Point mutations in a nanobody against proteasome assembly chaperone 3

The most distinctive residue of this site was a helical glutamate on the target, where the CDR1 and CDR2 loops of the starting nanobody (VHH) converged. The target was proteasome assembly chaperone 3 from Nitrososphaerota.

Target sequence: MNSPDGFFQKTVNLESRNFFLQIQKFENGYFISVTEGSKKIGSIVASLATGPTPITTTVIPARTDSLFLKLVAERISTRMRGIALVSVFVQKELETDTAKALMSEIMEMIENE

Starting binder: EVQLLESGGGLVQPGGSLRLSCAASGFEISKRSTSWVRQAPGKGPEWVSGITGFEGVTYYADSVKGRFTISRDNSKNTLYLQMNSLRAEDTAVYYCARESVDGKQYDFDYRGQGTLVTVSS

The predicted pose of the binder on its target:
């Protein structure tokens, strides 16, 4: 299914937590937003993959080390060989299975454009 | 064309086991979230179990936890449901379904025709 403006959104309930996923496609990359509760800009990571190894920069640090943020950004920049900008606002730390599920949902939204 | 074809249903005694299969075509099962949904006679659809596309994270309804196992074989593009310790209340037509990529979780854009499971003495 094509999105006419390159914009995708989905609500996901995982372990009684509700997440709102928004993805905007650009010719050279993606802006990705994950929010819980409120639509706020959260911790931000940017990743650029011009070669085989992505370069990843923290723009707004998480209060805790967020492996999820880095992994999402690098996987997308590497897959697209471009730029991924990822913002995550969550009410509490993501458990491993929740983070994996969110990753899967984001990849499904991107791979099925 | 997306198609989902369920098989493996039949008559089984309480306490028995069955393994359902869902052959998928027209998409890669490893890249889409899929679920098993069942519908008992005279009742509405009930979500049973799901598996996410890329990471393969599995989920179960409380009514089947510990008894049912969802899995897939990506090389065969096939989804499975192993059903153990079956009970009369598990009697239903079982469908496999593909989750839509936007909207809400558990919005399904395709499902199969289903396979009947009857649990009876």
């Amino acid at each position: 299914m094509n999105s006419p403006d390159g914009f995708f959104q989905k609500t996901v309930n995982l372990e009684s937590r509700n997440f709102f996923l928004q993805i905007q496609k650009f010719e050279n990359g993606y802006f990705i937003s994950v929010t819980e509760g409120s639509k706020k800009i959260g911790s931000i990571v940017a990743s650029l993959a011009t070669g085989p190894t992505p370069i990843t920069t923290t723009v707004i640090p998480a209060r805790t080390d967020s492996l999820f943020l880095k992994l999402v950004a690098e996987r997308i920049s590497t897959r697209m060989r471009g730029i991924a900008l990822v913002s995550v606002f969550v009410q509490k730390e993501l458990e491993t299975d929740t983070a994996k599920a969110l990753m899967s949902e984001i990849m499904e939204m991107i791979e099925n454009e | 064309e997306v198609q989902l074809l369920e098989s493996g249903g039949g008559l089984v005694q309480p306490g028995g086991s069955l393994r359902l299969s869902c052959a998928a075509s027209g998409f890669e099962i490893s890249k889409r979230s899929t679920s098993w949904v069942r519908q008992a006679p005279g009742k509405g659809p009930e979500w049973v179990s799901g598996i996410t596309g890329f990471e393969g994270v599995t989920y179960y309804a409380d009514s089947v936890k510990g008894r049912f196992t969802i899995s897939r074989d990506n090389s065969k593009n096939t989804l499975y449901l192993q059903m153990n310790s079956l009970r009369a209340e598990d009697t239903a037509v079982y469908y496999c379904a593909r989750e839509s990529v936007d909207g809400k979780q558990y919005d399904f854009d395709y499902r199969g025709q289903g396979t009947l499971v009857t649990v009876s003495s």

Numbering is sequential along each chain and follows no antibody scheme. That glutamate was the target's Glu108, and beside its helix lay a target strand, Gln9 to Leu14, which the binder's CDR3 ran along. Every structure and outcome here reflects a computed view of the interface, with nothing measured in a lab. Each mutation was made in the binder and judged against the baseline, meaning the best design up to that point.

1. The p.Phe54Lys mutant was predicted to bind less strongly than the baseline. In CDR2, Phe54 had rested against the target's Ser104, Met107, Glu108 and Glu111, whereas the lysine mutant could not be placed reliably. A positive charge near two glutamates sounds attractive, but a thin, flexible chain probably could not replace the ring's broad packing surface.

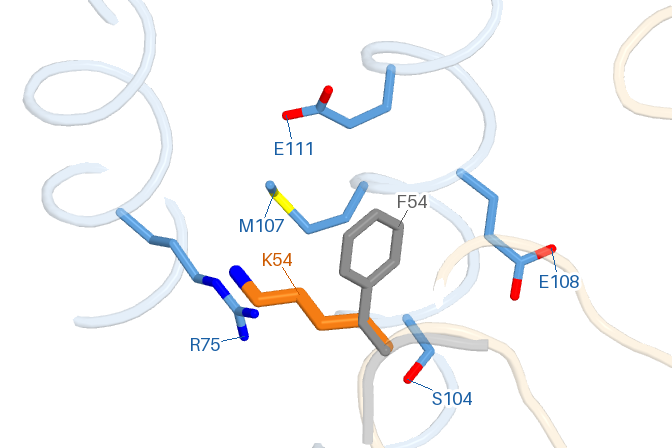
p.Phe54Lys overlaid on the baseline pose, with the old side chain in gray, the new one in orange and target residues, including Met107, Glu108 and Glu111, in blue. Only one of the repeated predictions is pictured each time, with dashes for its possible hydrogen bonds; the discussion ignores those that don't recur across predictions.

2. For p.Gln105Val, the prediction was affinity-reducing. Gln105 in CDR3 had paired backbone to backbone with the target's Thr11, touched Val12 and hydrogen-bonded to the backbone of Asn13. No dependable pose emerged with valine, which suits strands but has no side-chain amide to make that last bond.

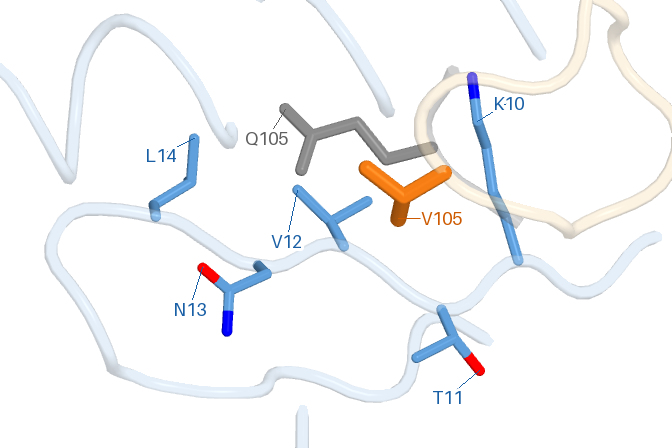
p.Gln105Val overlaid on the baseline pose, beside target Thr11, Val12 and Asn13.

3. Introduced into the binder, p.Tyr59Thr gave a greatly improved predicted affinity and became the new baseline. Tyr59 in CDR2 had leaned on the target's Leu14, while threonine made no lasting contact with the target. Losing a contact does not itself explain the gain, though removing the bulky ring may have let the neighboring residues settle better.

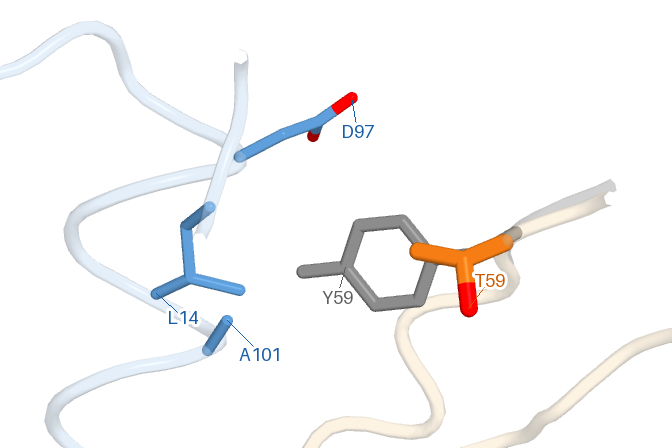
p.Tyr59Thr with target Leu14, Asp97 and Ala101.

4. In the prediction, p.Thr52Ile seemed to bind far less strongly than the new baseline. Thr52 in CDR2 had both touched and hydrogen-bonded to the target's Ser104, and the mutant's placement was uncertain. Isoleucine keeps the branching but trades the hydroxyl for extra hydrocarbon, presumably a poor match for a close polar partner.

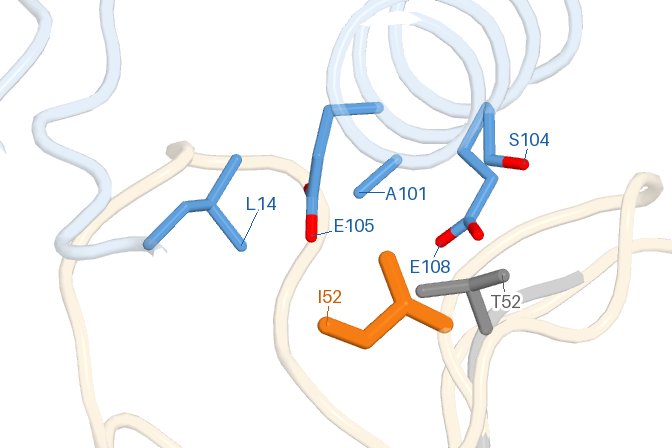
p.Thr52Ile overlaid on the baseline pose, near target Ala101, Ser104 and Glu105.

5. The p.Glu55Trp mutant was computed to be strongly affinity-reducing. Glu55 in CDR2 had formed a salt bridge with the target's Arg75, lain against Lys100 and bonded through its own backbone to Ser104. Tryptophan yielded no trustworthy pose, and either the lost charge or the added bulk could have been responsible.

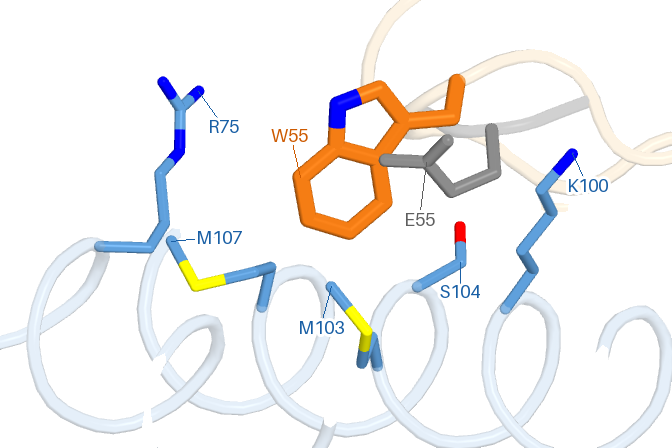
p.Glu55Trp with target Arg75, Lys100 and Ser104.

6. With p.Glu55Gln in the binder, predicted affinity was severely compromised. Glutamine kept the contact with the target's Lys100 and the backbone bond to Ser104, and it also packed against that serine, but the salt bridge to Arg75 was gone. Because glutamine is nearly the same shape as glutamate, this pointed to the negative charge as the important feature.

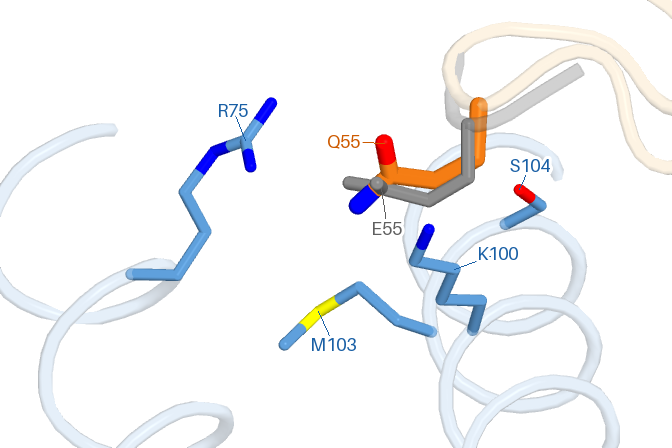
p.Glu55Gln with target Arg75, Lys100, Met103 and Ser104.

7. The p.Phe54Val mutant was expected to bind much more weakly than the baseline. The ring's contacts along the target helix, from Ser104 to Glu111, gave way to an unresolved binding mode. Hydrophobicity alone was apparently insufficient, perhaps because valine was too short to span those turns.

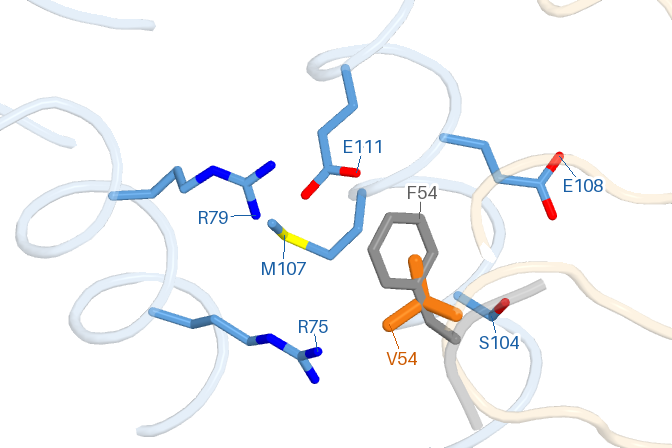
p.Phe54Val with target Ser104, Met107, Glu108 and Glu111.

8. For p.Arg32Gln, the computed classification was sharply affinity-reducing. Arg32 in CDR1 only grazed the target's Glu108 in this baseline, and the mutant had no reliable pose, so the contacts did little to explain the loss. One possibility is that arginine's charge complemented this acidic stretch of helix from a distance.

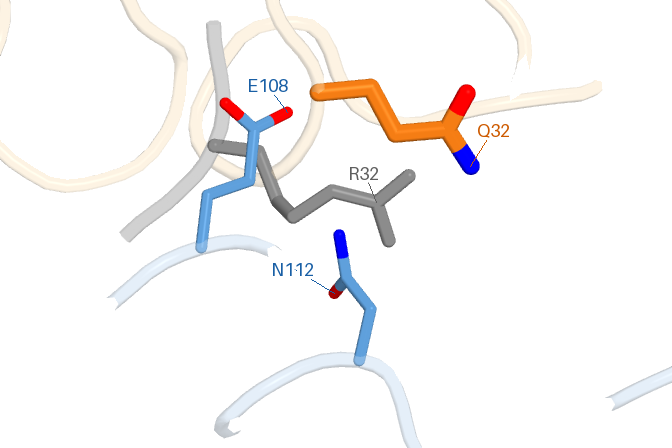
p.Arg32Gln with target Glu108 and Asn112.

9. Placed in CDR2, p.Gly53Ser left predicted affinity badly compromised. The Gly53 backbone had hydrogen-bonded to the target's Ser104 and Glu108, but no convincing arrangement was found with serine. At such close approach, even a small side chain may have crowded the helix or disfavored the loop's shape.

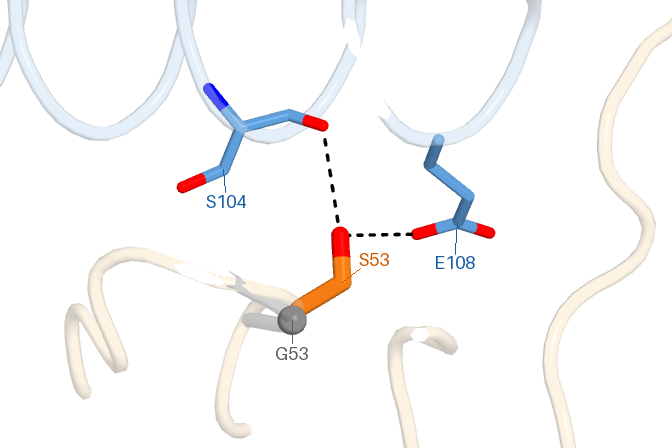
p.Gly53Ser with target Ser104 and Glu108.

10. Tried again, now alongside the binder's Thr59, p.Gln105Val was predicted to bind far less strongly than the baseline. Glutamine had still held the target's Thr11, Val12 and Asn13, and valine again left the pose in doubt. A loss in both backgrounds supported a role for the amide's bond to the target backbone.

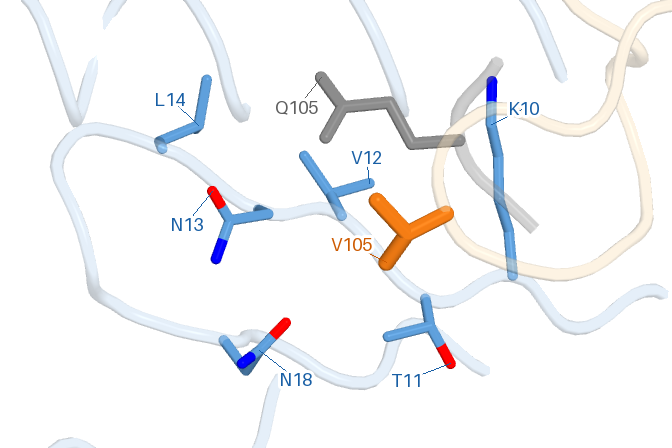
p.Gln105Val beside the target strand from Lys10 to Leu14.

11. The p.Ser33Met mutant was modelled as heavily affinity-reducing. Ser33 in CDR1 had gripped the target's Glu108 with both backbone and side-chain hydrogen bonds, while the methionine mutant could not be positioned with confidence. Methionine offers a carboxylate no side-chain donor and was probably too long for the space.

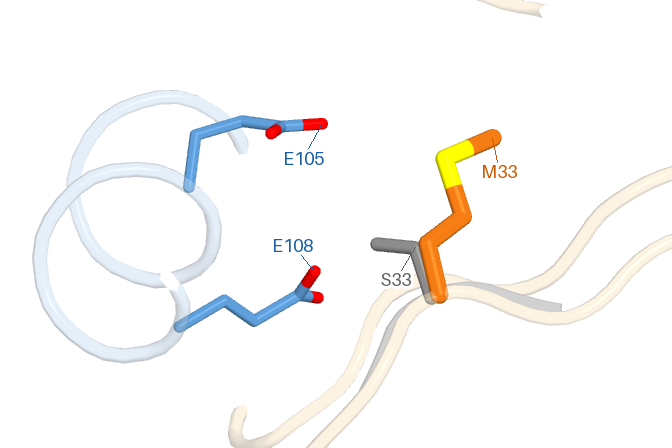
p.Ser33Met with target Glu105 and Glu108.

12. Introduced into CDR3, p.Lys104Thr gave a much lower predicted affinity. Lys104 had merely brushed the target's Lys10 and Thr11, and the mutant's pose was unclear, so direct contacts offered little explanation. The position lay between the binder's strand-pairing Gly103 and Gln105, where a branched residue might have altered the loop.

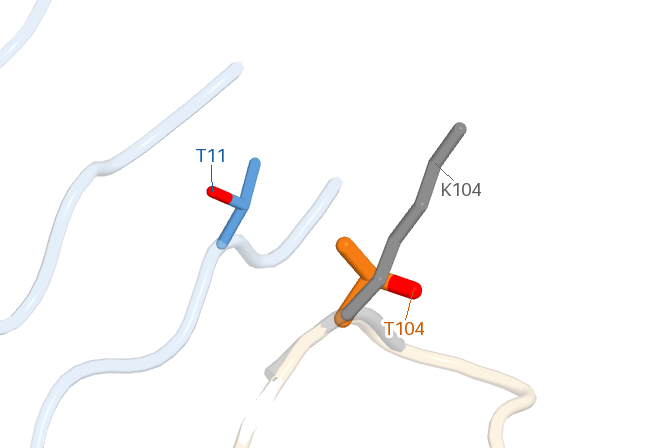
p.Lys104Thr with target Thr11.

13. As modelled, p.Val57Phe appeared to bind far more weakly than the baseline. Val57 in CDR2 had nestled against the target's Lys100 and Ala101, whereas phenylalanine produced no credible pose. A compact side chain seemed to fit this helix surface better than a large ring.

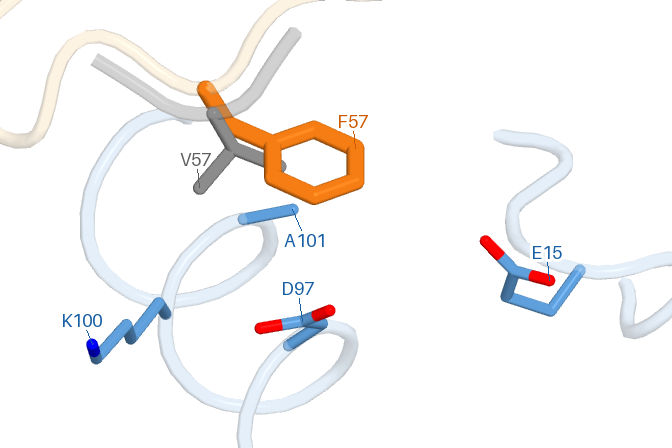
p.Val57Phe with target Asp97, Lys100 and Ala101.

14. For p.Val57Arg, the prediction was strongly affinity-reducing. Valine's packing against the target's Lys100 and Ala101 had no clear replacement, since the complex could not be modelled confidently. Although the target's Asp97 was nearby, arginine's length, or its charge next to Lys100, may have outweighed any attraction.

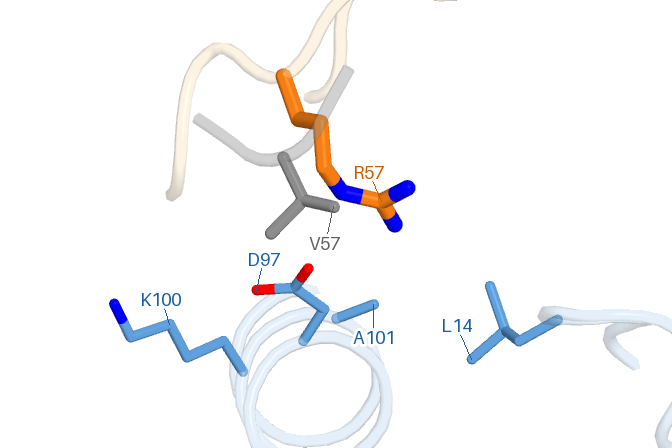
p.Val57Arg with target Leu14, Asp97, Lys100 and Ala101.

15. With p.Val57Tyr in the binder, predicted affinity was compromised. Tyrosine kept the contact with the target's Ala101, exchanged Lys100 for Asp97 and hydrogen-bonded to Glu15. That bond may explain why the penalty was smaller than with phenylalanine, but valine stayed in the baseline.

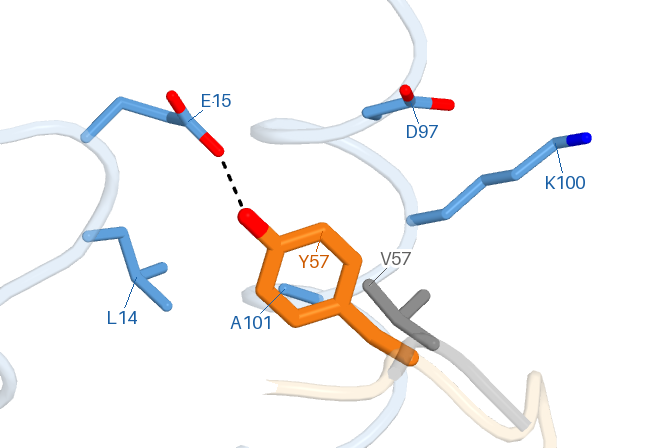
p.Val57Tyr with target Glu15, Asp97 and Ala101.

16. The p.Ser100Arg mutant was predicted to bind more strongly than the baseline and was carried forward. Both serine and arginine at this CDR3 position bonded through the backbone to the target's Lys10, so no new contact at that position accounted for the gain. Longer-range attraction to the acidic helix or a steadier loop is possible, but neither was demonstrated.

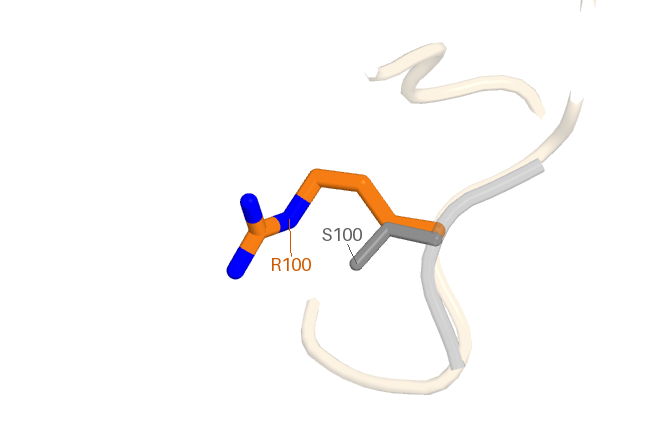
p.Ser100Arg, with no target residue near enough to be drawn.

17. Against the updated baseline, p.Glu55His was computed to be severely affinity-reducing. Histidine lay against the target's Lys100, Met103 and Ser104 but lost the Arg75 salt bridge and the backbone bond to Ser104. That target serine also lost its hydrogen bond with the binder's Thr52 and gained one with the backbone of the binder's Phe54. As with the other replacements here, the missing negative charge was a likely cause.

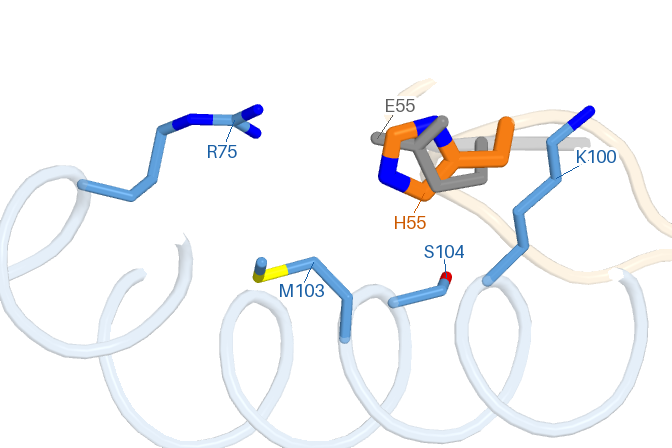
p.Glu55His with target Arg75, Lys100, Met103 and Ser104.

18. Introduced into the binder, p.Phe54Ile gave a far poorer predicted affinity. Phenylalanine had still covered the target's Ser104, Met107, Glu108 and Glu111, and isoleucine left no well-defined pose. Together with lysine and valine, this suggested that the patch favored the reach and flat face of an aromatic ring.

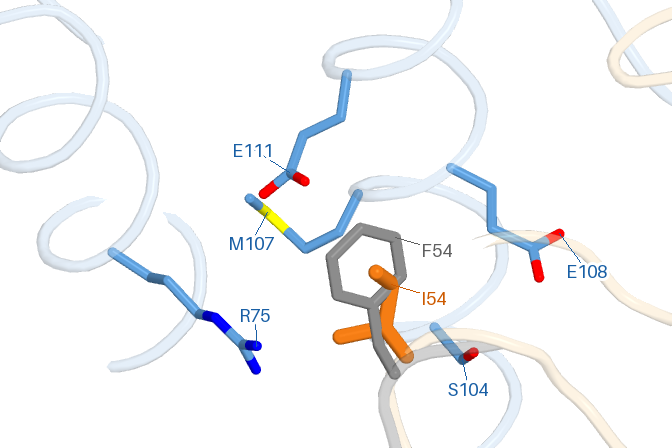
p.Phe54Ile with target Ser104, Met107, Glu108 and Glu111.

The best design overall was p.Tyr59Thr/p.Ser100Arg. It was predicted to bind far better than the starting nanobody, with moderate confidence in the modelled interface.

Final binder: EVQLLESGGGLVQPGGSLRLSCAASGFEISKRSTSWVRQAPGKGPEWVSGITGFEGVTTYADSVKGRFTISRDNSKNTLYLQMNSLRAEDTAVYYCARERVDGKQYDFDYRGQGTLVTVSS

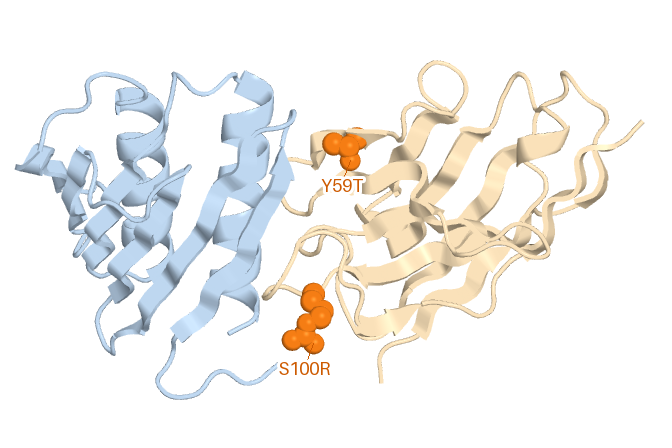
The whole final complex, with the target in pale blue, the binder in pale orange and the side chains from p.Tyr59Thr/p.Ser100Arg as orange spheres.

On the target helix, the predictions favored a closely fitted binder: an aromatic ring at 54, a negative charge at 55 facing the target's Arg75, and a compact hydrophobic residue at 57. The binder's Ser33, Thr52 and Gly53 supplied small hydroxyl groups and an unobstructed backbone for the target's Ser104 and Glu108. Along the target strand, CDR3 relied on backbone bonds from positions 100, 103 and 105, with glutamine preferred to valine at 105. The binder's Glu99 also formed a salt bridge with the target's Lys10, though its contribution was never tested.

At binder positions with little side-chain contact, the predictions favored threonine over tyrosine at 59, arginine over serine at 100, and keeping Arg32 and Lys104, all for reasons the contacts left open. They argued against neutralizing position 55, swapping the ring at 54 for an aliphatic or charged chain, and adding bulk at 33, 52, 53 or 57.